Student: The target is the bacterial molybdopterin synthase sulfur carrier subunit, and the binder is an antibody Fv, with residues numbered straight along each chain.
Target: MADIEVRTYATLLKYLPGLDLKEGKKISAKEGLTIQGLLHQLGIPEKETKIIIVNGVHAELSCLLKDGDRVAIFPPVAGGAS
Starting design: VH: QVQLVQSGAEVKKPGSSVKVSCKASGGTFEEYFFSWVRQAPGQGLEWMGWIIVIVDATNYAQKFQGRVIITADESSNTAYMELNSLKSEDTAVYYCAKERSPSADPDDDDDDLNPEIWGQGTMVTVSS VL: DIVLTQTPLSLPVSLGDQASISCRSSQSLLDANGTTDLHWYLQKPGQSPKLLIYKVSNRASGVPDRFSGSGSGTDFTLKISRVEAEDLGVYFCSQTKDTRGYTFGAGTKLELK

Computed backbone of the complex, before any changes:
């Protein structure tokens, strides 16, 4: 089991009710869970996400999560350069 | 309402560094997503990297990895781009651009209220 | 890197003409989230670039409806139905599908004959 600290932003806040952005939300997950798997576990549709940051670094959906990882999930936004 | 004002033109010698500032006025700075883009004289646009201010996360174009540092200072509402080990081919106008970024308020996603804004550009000349 | 190839590189017009600019991508720009992250910018002489069209066909705020974008996958087009003097300048397509490497086309200069 791994403990993951998750933050969602903007329109994704609805998927983590009660989230305190200063502390994040602690999520318990199997060892070797991918970011894609984390989204499924949280009920967050992949198509509503655009940028995922793990420990301050941009990550792919196939990225494997480890105990203590910090994950920030951002939705698509209107506009060109985002 | 939001404006991005960049620091003034610079003349640099090869091997030195430059740090360009981009001061935002208006809006909520920590919600901003900045890109830095450069344009050599008479040439097209080249993306250098982005920063997501609220999580202090950066991503750099591979060409600039190891030479560029993008930062943001919330206390002064200013984003910075530093380019090290300058060469003559780094002579360009450097732009910052603020885009819509995700916010904690889902209702702030109105295009008319938070449009994409570019700074005026900063000419950096590298001459030996 | 995703390469964007614009044609033509120079487009001479008379005021009132229709204009059409092509952007071809080396890879599909359709993202897993169902969006296509292809955008168009105009840079007028001496000015910063300005966003015209985002995600293929959406006009940015304040952009006149004579500008339209279309396309899918790898082939995209920007059209201007009646060119006005204020439309002269260089048009760039850009992609943000690859968040590790945003790229621009080389530009198309819209200029008077």
């Amino acid at each position: 089991m791994a403990d993951i600290e998750v933050r969602t932003y903007a329109t994704l806040l609805k998927y983590l009710p009660g989230l305190d952005l200063k502390e994040g939300k602690k999520i318990s997950a199997k060892e070797g869970l991918t970011i894609q798997g984390l989204l499924h576990q949280l009920g967050i549709p992949e198509k509503e996400t655009k940028i995922i940051i793990v420990n301050g670094v941009h990550a792919e959906l196939s990225c494997l999560l480890k105990d203590g990882d910090r994950v920030a999930i951002f939705p698509p936004v209107a506009g060109g350069a985002s | 309402q939001v404006q991005l004002v960049q620091s003034g033109a610079e003349v640099k010698k090869p091997g030195s560094s430059v740090k360009v500032s981009c001061k935002a006025s208006g809006g909520t700075f920590e919600e901003y997503f900045f890109s830095w883009v450069r344009q050599a004289p008479g040439q097209g646009l080249e993306w250098m990297g982005w920063i997501i201010v609220i999580v202090d996360a950066t991503n750099y174009a591979q060409k600039f990895q190891g030479r560029v540092i993008i930062t943001a200072d919330e206390s002064s509402n200013t984003a910075y781009m530093e380019l090290n080990s300058l060469k003559s081919e780094d002579t360009a106008v450097y732009y910052c651009a603020k885009e819509r970024s995700p916010s904690a308020d889902p209702d702030d996603d109105d295009d008319d209220l938070n449009p994409e804004i570019w700074g005026q550009g900063t000419m950096v000349t590298v001459s030996s | 890197d995703i390469v964007l190839t614009q044609t033509p590189l120079s487009l001479p017009v008379s005021l009132g003409d229709q204009a059409s600019i092509s952007c071809r991508s080396s890879q599909s720009l359709l993202d897993a989230n169902g969006t296509t992250d292809l955008h168009w910018y105009l840079q007028k002489p001496g000015q910063s670039p300005k966003l015209l069209i985002y995600k293929v066909s959406n006009r940015a705020s304040g952009v006149p409806d004579r500008f339209s974008g279309s396309g899918s996958g790898t082939d995209f087009t920007l059209k201007i139905s009646r060119v006005e003097a204020e439309d002269l300048g260089v048009y760039f397509c850009s992609q943000t599908k690859d968040t590790r490497g945003y790229t621009f086309g080389a530009g198309t200069k819209l200029e008077l004959k």
How does this design sit on the target?

Tutor: Everything we say about binding here, poses and outcomes alike, is computed and not measured. In the model, VH lays a greasy CDR-H2 loop (W50, I52, I54, V55) over the target's strand residues Y9, I51, I53 and F74, while CDR-H3 runs along the target's 75-82 tail. VL adds charge: D31 and D37 both form salt bridges with target K50, and R100 forms one with target E60. T99 of VL touches K50 and I51 and hydrogen-bonds to H58.

Student: The first step is T to V at position 99 of VL, in CDR-L3. How does it fare?

Tutor: The substitution is expected to make a stronger binder, so it joins the working design. T99 touches target K50 and I51 and hydrogen-bonds to H58; V99 gives up that bond but lies against all three residues. Probably a greasy side chain suits this spot, beside I51, better than a polar one. Nearby, the backbone of VL K97 gains a hydrogen bond to K50, while VH W50 loses its contact with H58 and VH E116 its bond to G80.

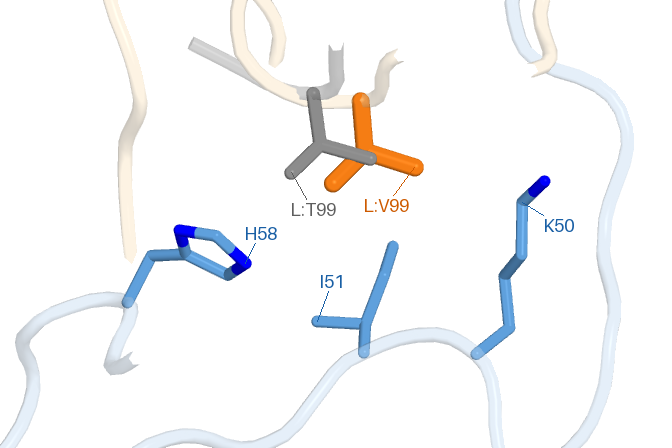
T to V at position 99 of VL, with the old side chain in gray, the new one in orange and target residues K50, I51 and H58 in blue. In every panel, a dashed line is a polar contact in that particular model; some don't hold up in repeat predictions, and the text doesn't count them.

Student: Next is V to I at position 55 of VH, in CDR-H2. That adds a little greasy bulk.

Tutor: It is predicted to weaken binding, and the working design stays as it is. V55 rests against target Y9 and F74; I55 keeps F74 but trades Y9 for I53. Neighbours suffer too: VH I52 loses I51, and the VL K97 bond to K50 disappears. The extra bulk may simply not fit this already filled patch.

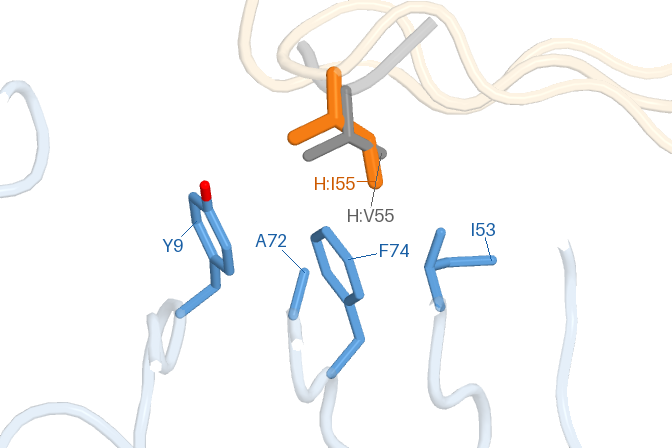
V to I at position 55 of VH, with target residues Y9, I53, A72 and F74.

Student: Then L to D at position 113 of VH, late in CDR-H3. A greasy side chain becomes an acidic one.

Tutor: By the model, this version is more likely to bind, and the substitution is carried forward. The contacts don't say why: neither L113 nor D113 holds any steady contact with the target, and no other contact changes.

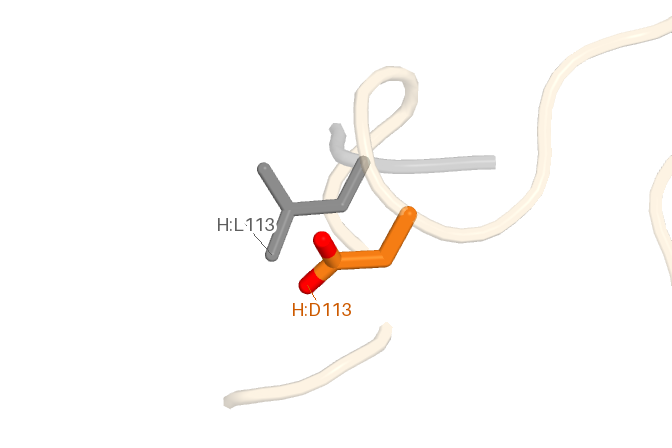
L to D at position 113 of VH, where no target residue is close enough to be drawn.

Student: What about D to K at position 37 of VL, in CDR-L1, which reverses the charge?

Tutor: That is predicted to be very harmful, so it is dropped. D37 forms a salt bridge with target K50. K37 cannot, and the model does not place its side chain with any confidence. The likely reason is charge: two lysines repel where an acid and a lysine attract.

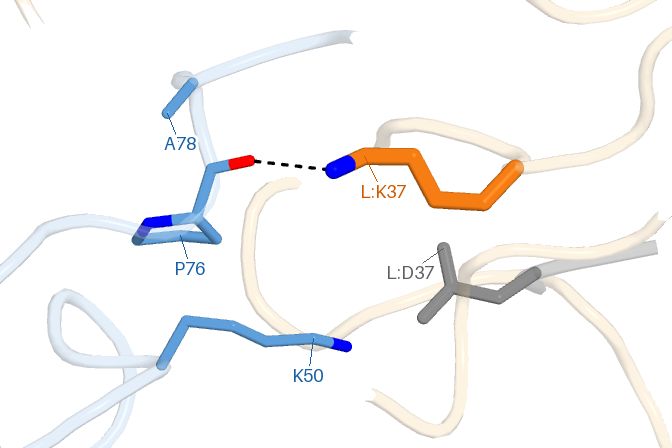
D to K at position 37 of VL, with target residues K50, P76 and A78.

Student: Now S to I at position 101 of VH, in CDR-H3.

Tutor: It is predicted to be harmless, about level with the working design, and is not kept. S101 only grazes target V77, whereas I101 lies against both V77 and F74. The side chain of VH E99 also gains hydrogen bonds to the backbone of A81 and S82, but VH F33 loses its contact with F74. The gains and the loss may roughly cancel.

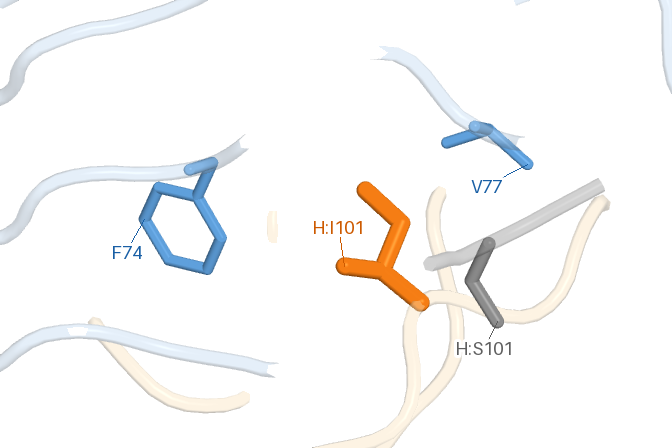
S to I at position 101 of VH, with target residues F74 and V77.

Student: The neighbour comes next: P to S at position 102 of VH.

Tutor: This one is expected to hurt, and the working design is unchanged. P102 nestles against target P75 and V77; S102 leaves both and just brushes A10. A small polar side chain probably offers too little greasy surface here. New contacts elsewhere, from VH S35 to S82, VL H39 to G80 and VL F104 to A81, do not make up for it in the prediction.

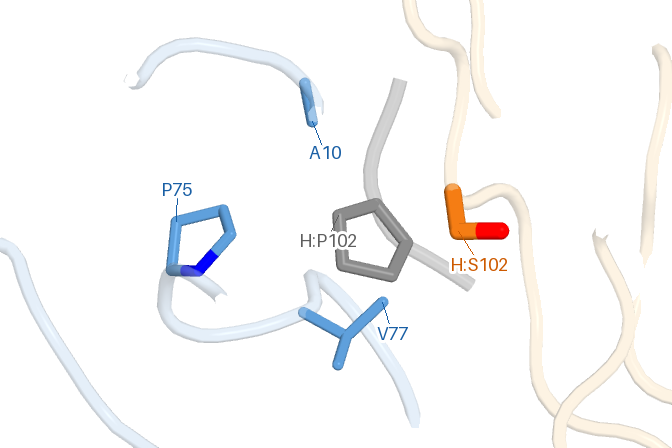
P to S at position 102 of VH, with target residues A10, P75 and V77.

Student: The following step is F to T at position 33 of VH, in CDR-H1.

Tutor: It is expected to be a much weaker binder, so F33 stays. F33 sits against target F74, ring beside ring. T33 reaches nothing steadily, and VH P102 loses P75 as well. The smaller, more polar side chain likely leaves F74 without a partner.

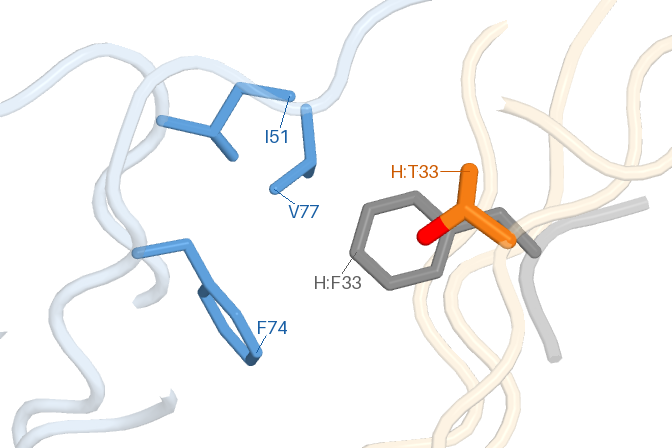
F to T at position 33 of VH, with target residues I51, F74 and V77.

Student: Then E to N at position 99 of VH, in CDR-H3, which removes a negative charge.

Tutor: The model sees next to no difference, and the substitution is not adopted. E99 makes only a glancing contact with target A81, while N99 settles against S82. Meanwhile VH F33 moves its contact from F74 to I51. With so little resting on E99, its charge is probably not doing much.

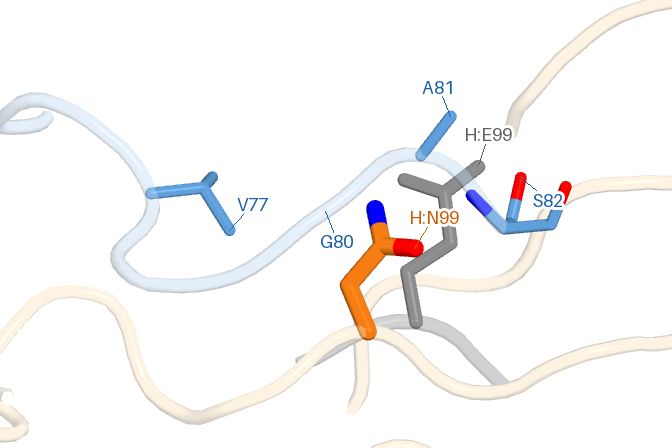
E to N at position 99 of VH, with target residues V77, G80, A81 and S82.

Student: How about T to L at position 58 of VH, in CDR-H2?

Tutor: It is predicted to be harmful, and T58 remains. The contacts don't explain this. T58 hardly meets target G56, and L58 actually gains a backbone-to-backbone hydrogen bond with it. The leucine side chain itself, though, finds no target partner.

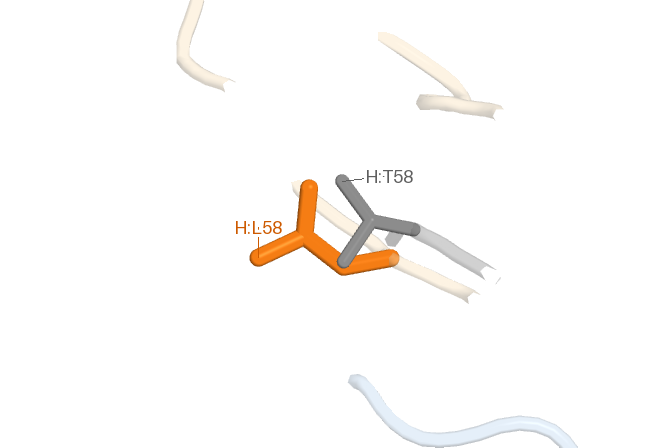
T to L at position 58 of VH, where no target residue is close enough to be drawn.

Student: Position 33 of VH comes up again, this time F to A.

Tutor: Binding is predicted to weaken greatly, and F33 stays. The contact with target F74 goes, and A33 makes no steady one in its place. On VL, K55 loses its bond to V77, V99 loses I51 and R100 loses H58; N33 gains a bond to the backbone of T49, and T96 a contact with G80. Alanine is greasy but small, so size seems to matter here.

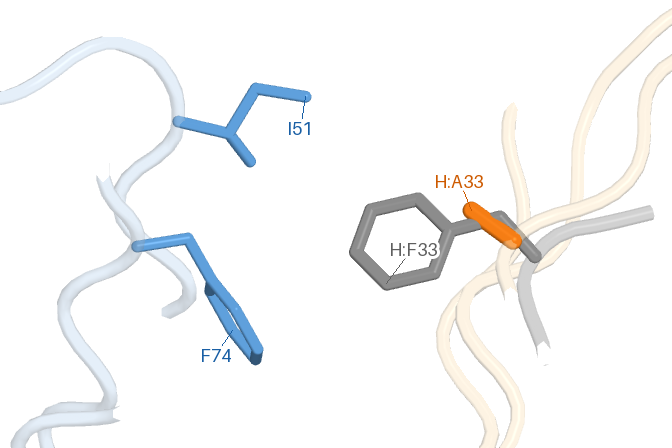
F to A at position 33 of VH, with target residues I51 and F74.

Student: Next, P to E at position 106 of VH, in CDR-H3.

Tutor: By the model this is less likely to bind, so it is set aside. The contacts give no reason: P106 has no steady contact, whereas E106 meets target T11, and VL H39 gains G80. An added contact is no guarantee of a better prediction.

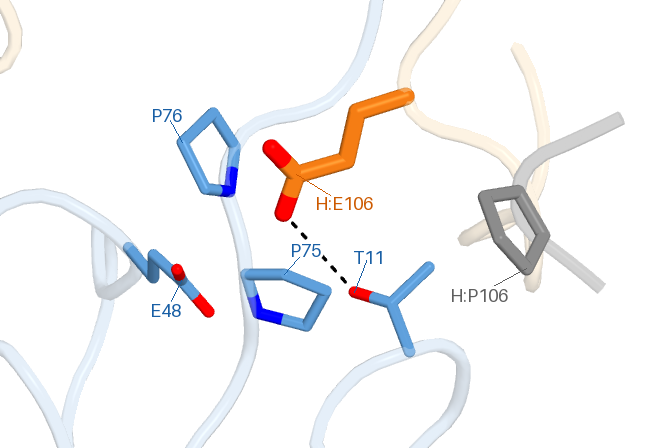
P to E at position 106 of VH, with the old binder laid onto the new pose and target residues T11, E48, P75 and P76.

Student: And Y to S at position 54 of VL, in the framework?

Tutor: The substitution is expected to hurt, and Y54 is retained. Y54 lies against target G79. S54 hydrogen-bonds to the backbone of G79 and touches G80, yet that does not compensate. Losing the broad aromatic surface is the likely cost.

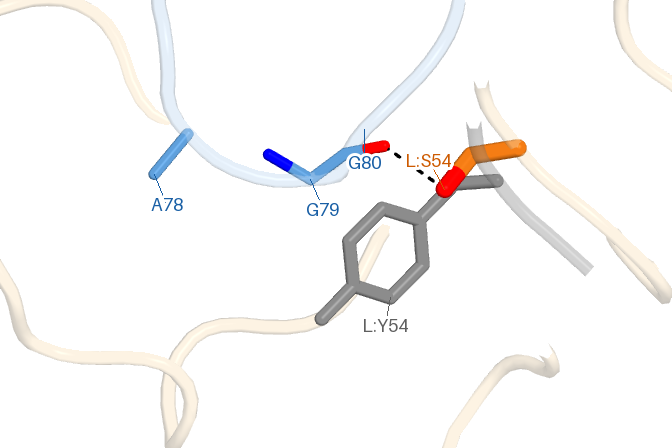
Y to S at position 54 of VL, with target residues A78, G79 and G80.

Student: The residue beside it is next: K to T at position 55 of VL, in CDR-L2.

Tutor: That is predicted to be harmless, with no real change, and the working design keeps K55. The lysine side chain hydrogen-bonds to the backbone of target V77 and rests on A78; T55 has only a faint contact with G79. The lysine's contacts probably contribute little.

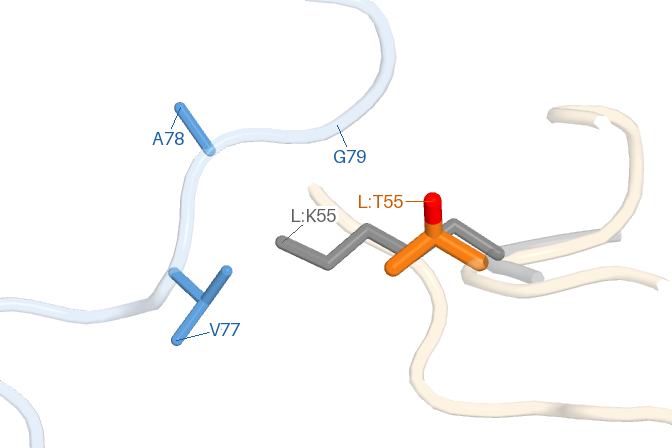
K to T at position 55 of VL, with target residues V77, A78 and G79.

Student: Position 99 of VL returns, now V to G.

Tutor: A much weaker binder is expected, so V99 stays. V99 covers target K50, I51 and H58. G99 keeps only a backbone hydrogen bond to H58, the whole pose shifts, and VL R100 loses H58. Glycine has no side chain to fill the space, which is the probable cause.

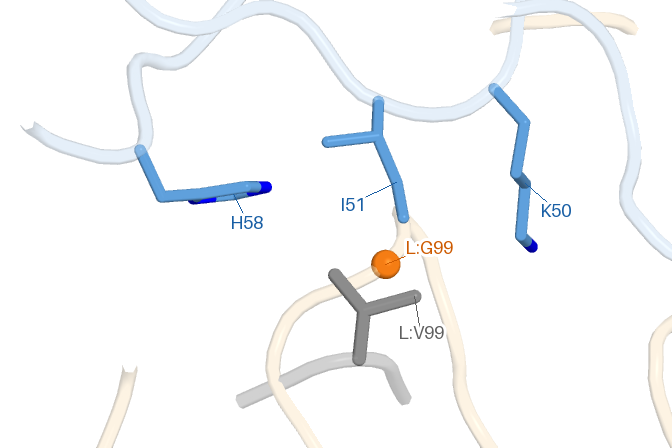
V to G at position 99 of VL, with target residues K50, I51 and H58.

Student: Then S to L at position 103 of VH, in CDR-H3.

Tutor: It is predicted to strengthen binding, and it enters the working design. S103 shares a backbone-to-backbone hydrogen bond with target T11. L103 gives that up and lies against Y9 and F74. A larger greasy side chain likely suits those two aromatic residues.

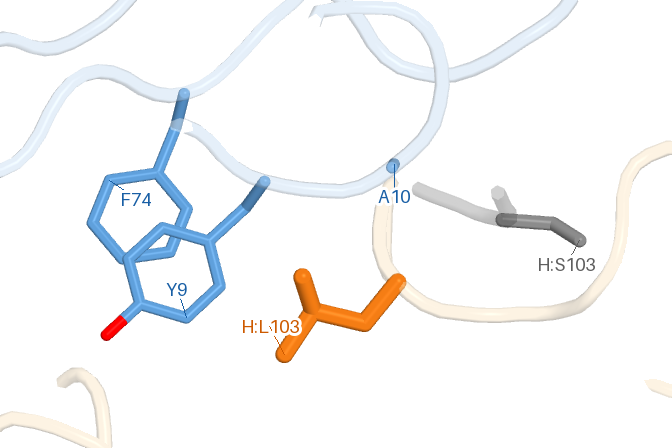
S to L at position 103 of VH, with target residues Y9, A10 and F74.

Student: Position 33 of VH once more: F to M.

Tutor: This is expected to hurt badly, and F33 is kept. F33 touches target F74; M33 turns to I51 and the pose shifts. In CDR-H2, W50 and I52 lose I53, and I54 loses F74, though P102 gains F74 and VL Y54 gains G79. Methionine is long and greasy but has no ring, so aromaticity may be what counts.

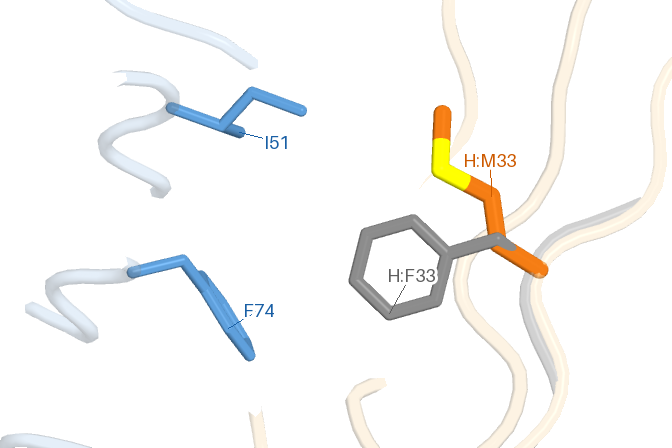
F to M at position 33 of VH, with target residues I51 and F74.

Student: So where does the working design end up?

Tutor: It carries three substitutions, T99V in VL and L113D and S103L in VH, and is predicted to bind far better than the start.
Final design: VH: QVQLVQSGAEVKKPGSSVKVSCKASGGTFEEYFFSWVRQAPGQGLEWMGWIIVIVDATNYAQKFQGRVIITADESSNTAYMELNSLKSEDTAVYYCAKERSPLADPDDDDDDDNPEIWGQGTMVTVSS VL: DIVLTQTPLSLPVSLGDQASISCRSSQSLLDANGTTDLHWYLQKPGQSPKLLIYKVSNRASGVPDRFSGSGSGTDFTLKISRVEAEDLGVYFCSQTKDVRGYTFGAGTKLELK

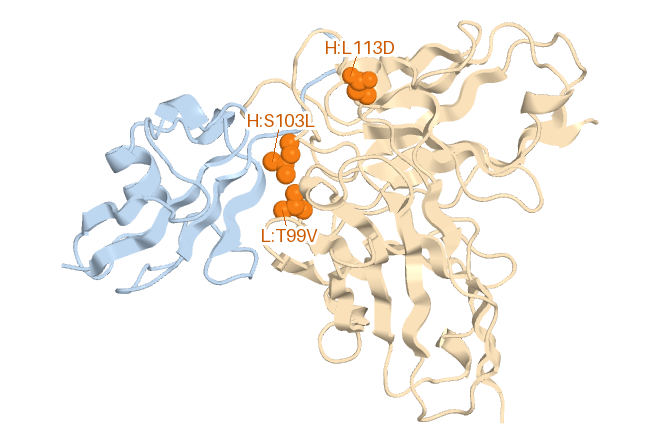
The whole final complex, with the target in pale blue, the binder in pale orange and the side chains that differ from the start as orange spheres.

Student: What, then, does this target want from a binder?

Tutor: The predictions favor greasy and aromatic side chains over the patch formed by Y9, I51, I53 and F74. Position 33 of VH wants phenylalanine: threonine, alanine and methionine all do far worse. Its exact contact with F74 matters less clearly, since two near-neutral steps lose it. Position 103 favors leucine over serine, 102 proline over serine, and 55 valine over the bulkier isoleucine.

On VL, position 99 wants a side chain with some body, valine above threonine and glycine far behind. Position 37 wants an acid facing K50; avoid a positive charge there. Position 54 favors tyrosine over serine.

Positions 99 and 101 of VH and 55 of VL look tolerant of the one change tried at each. At 58, 106 and 113 of VH, the contacts leave the outcomes unexplained, so take those preferences without a rule. And don't just count contacts: what the predictions reward is the right size and character in the right place.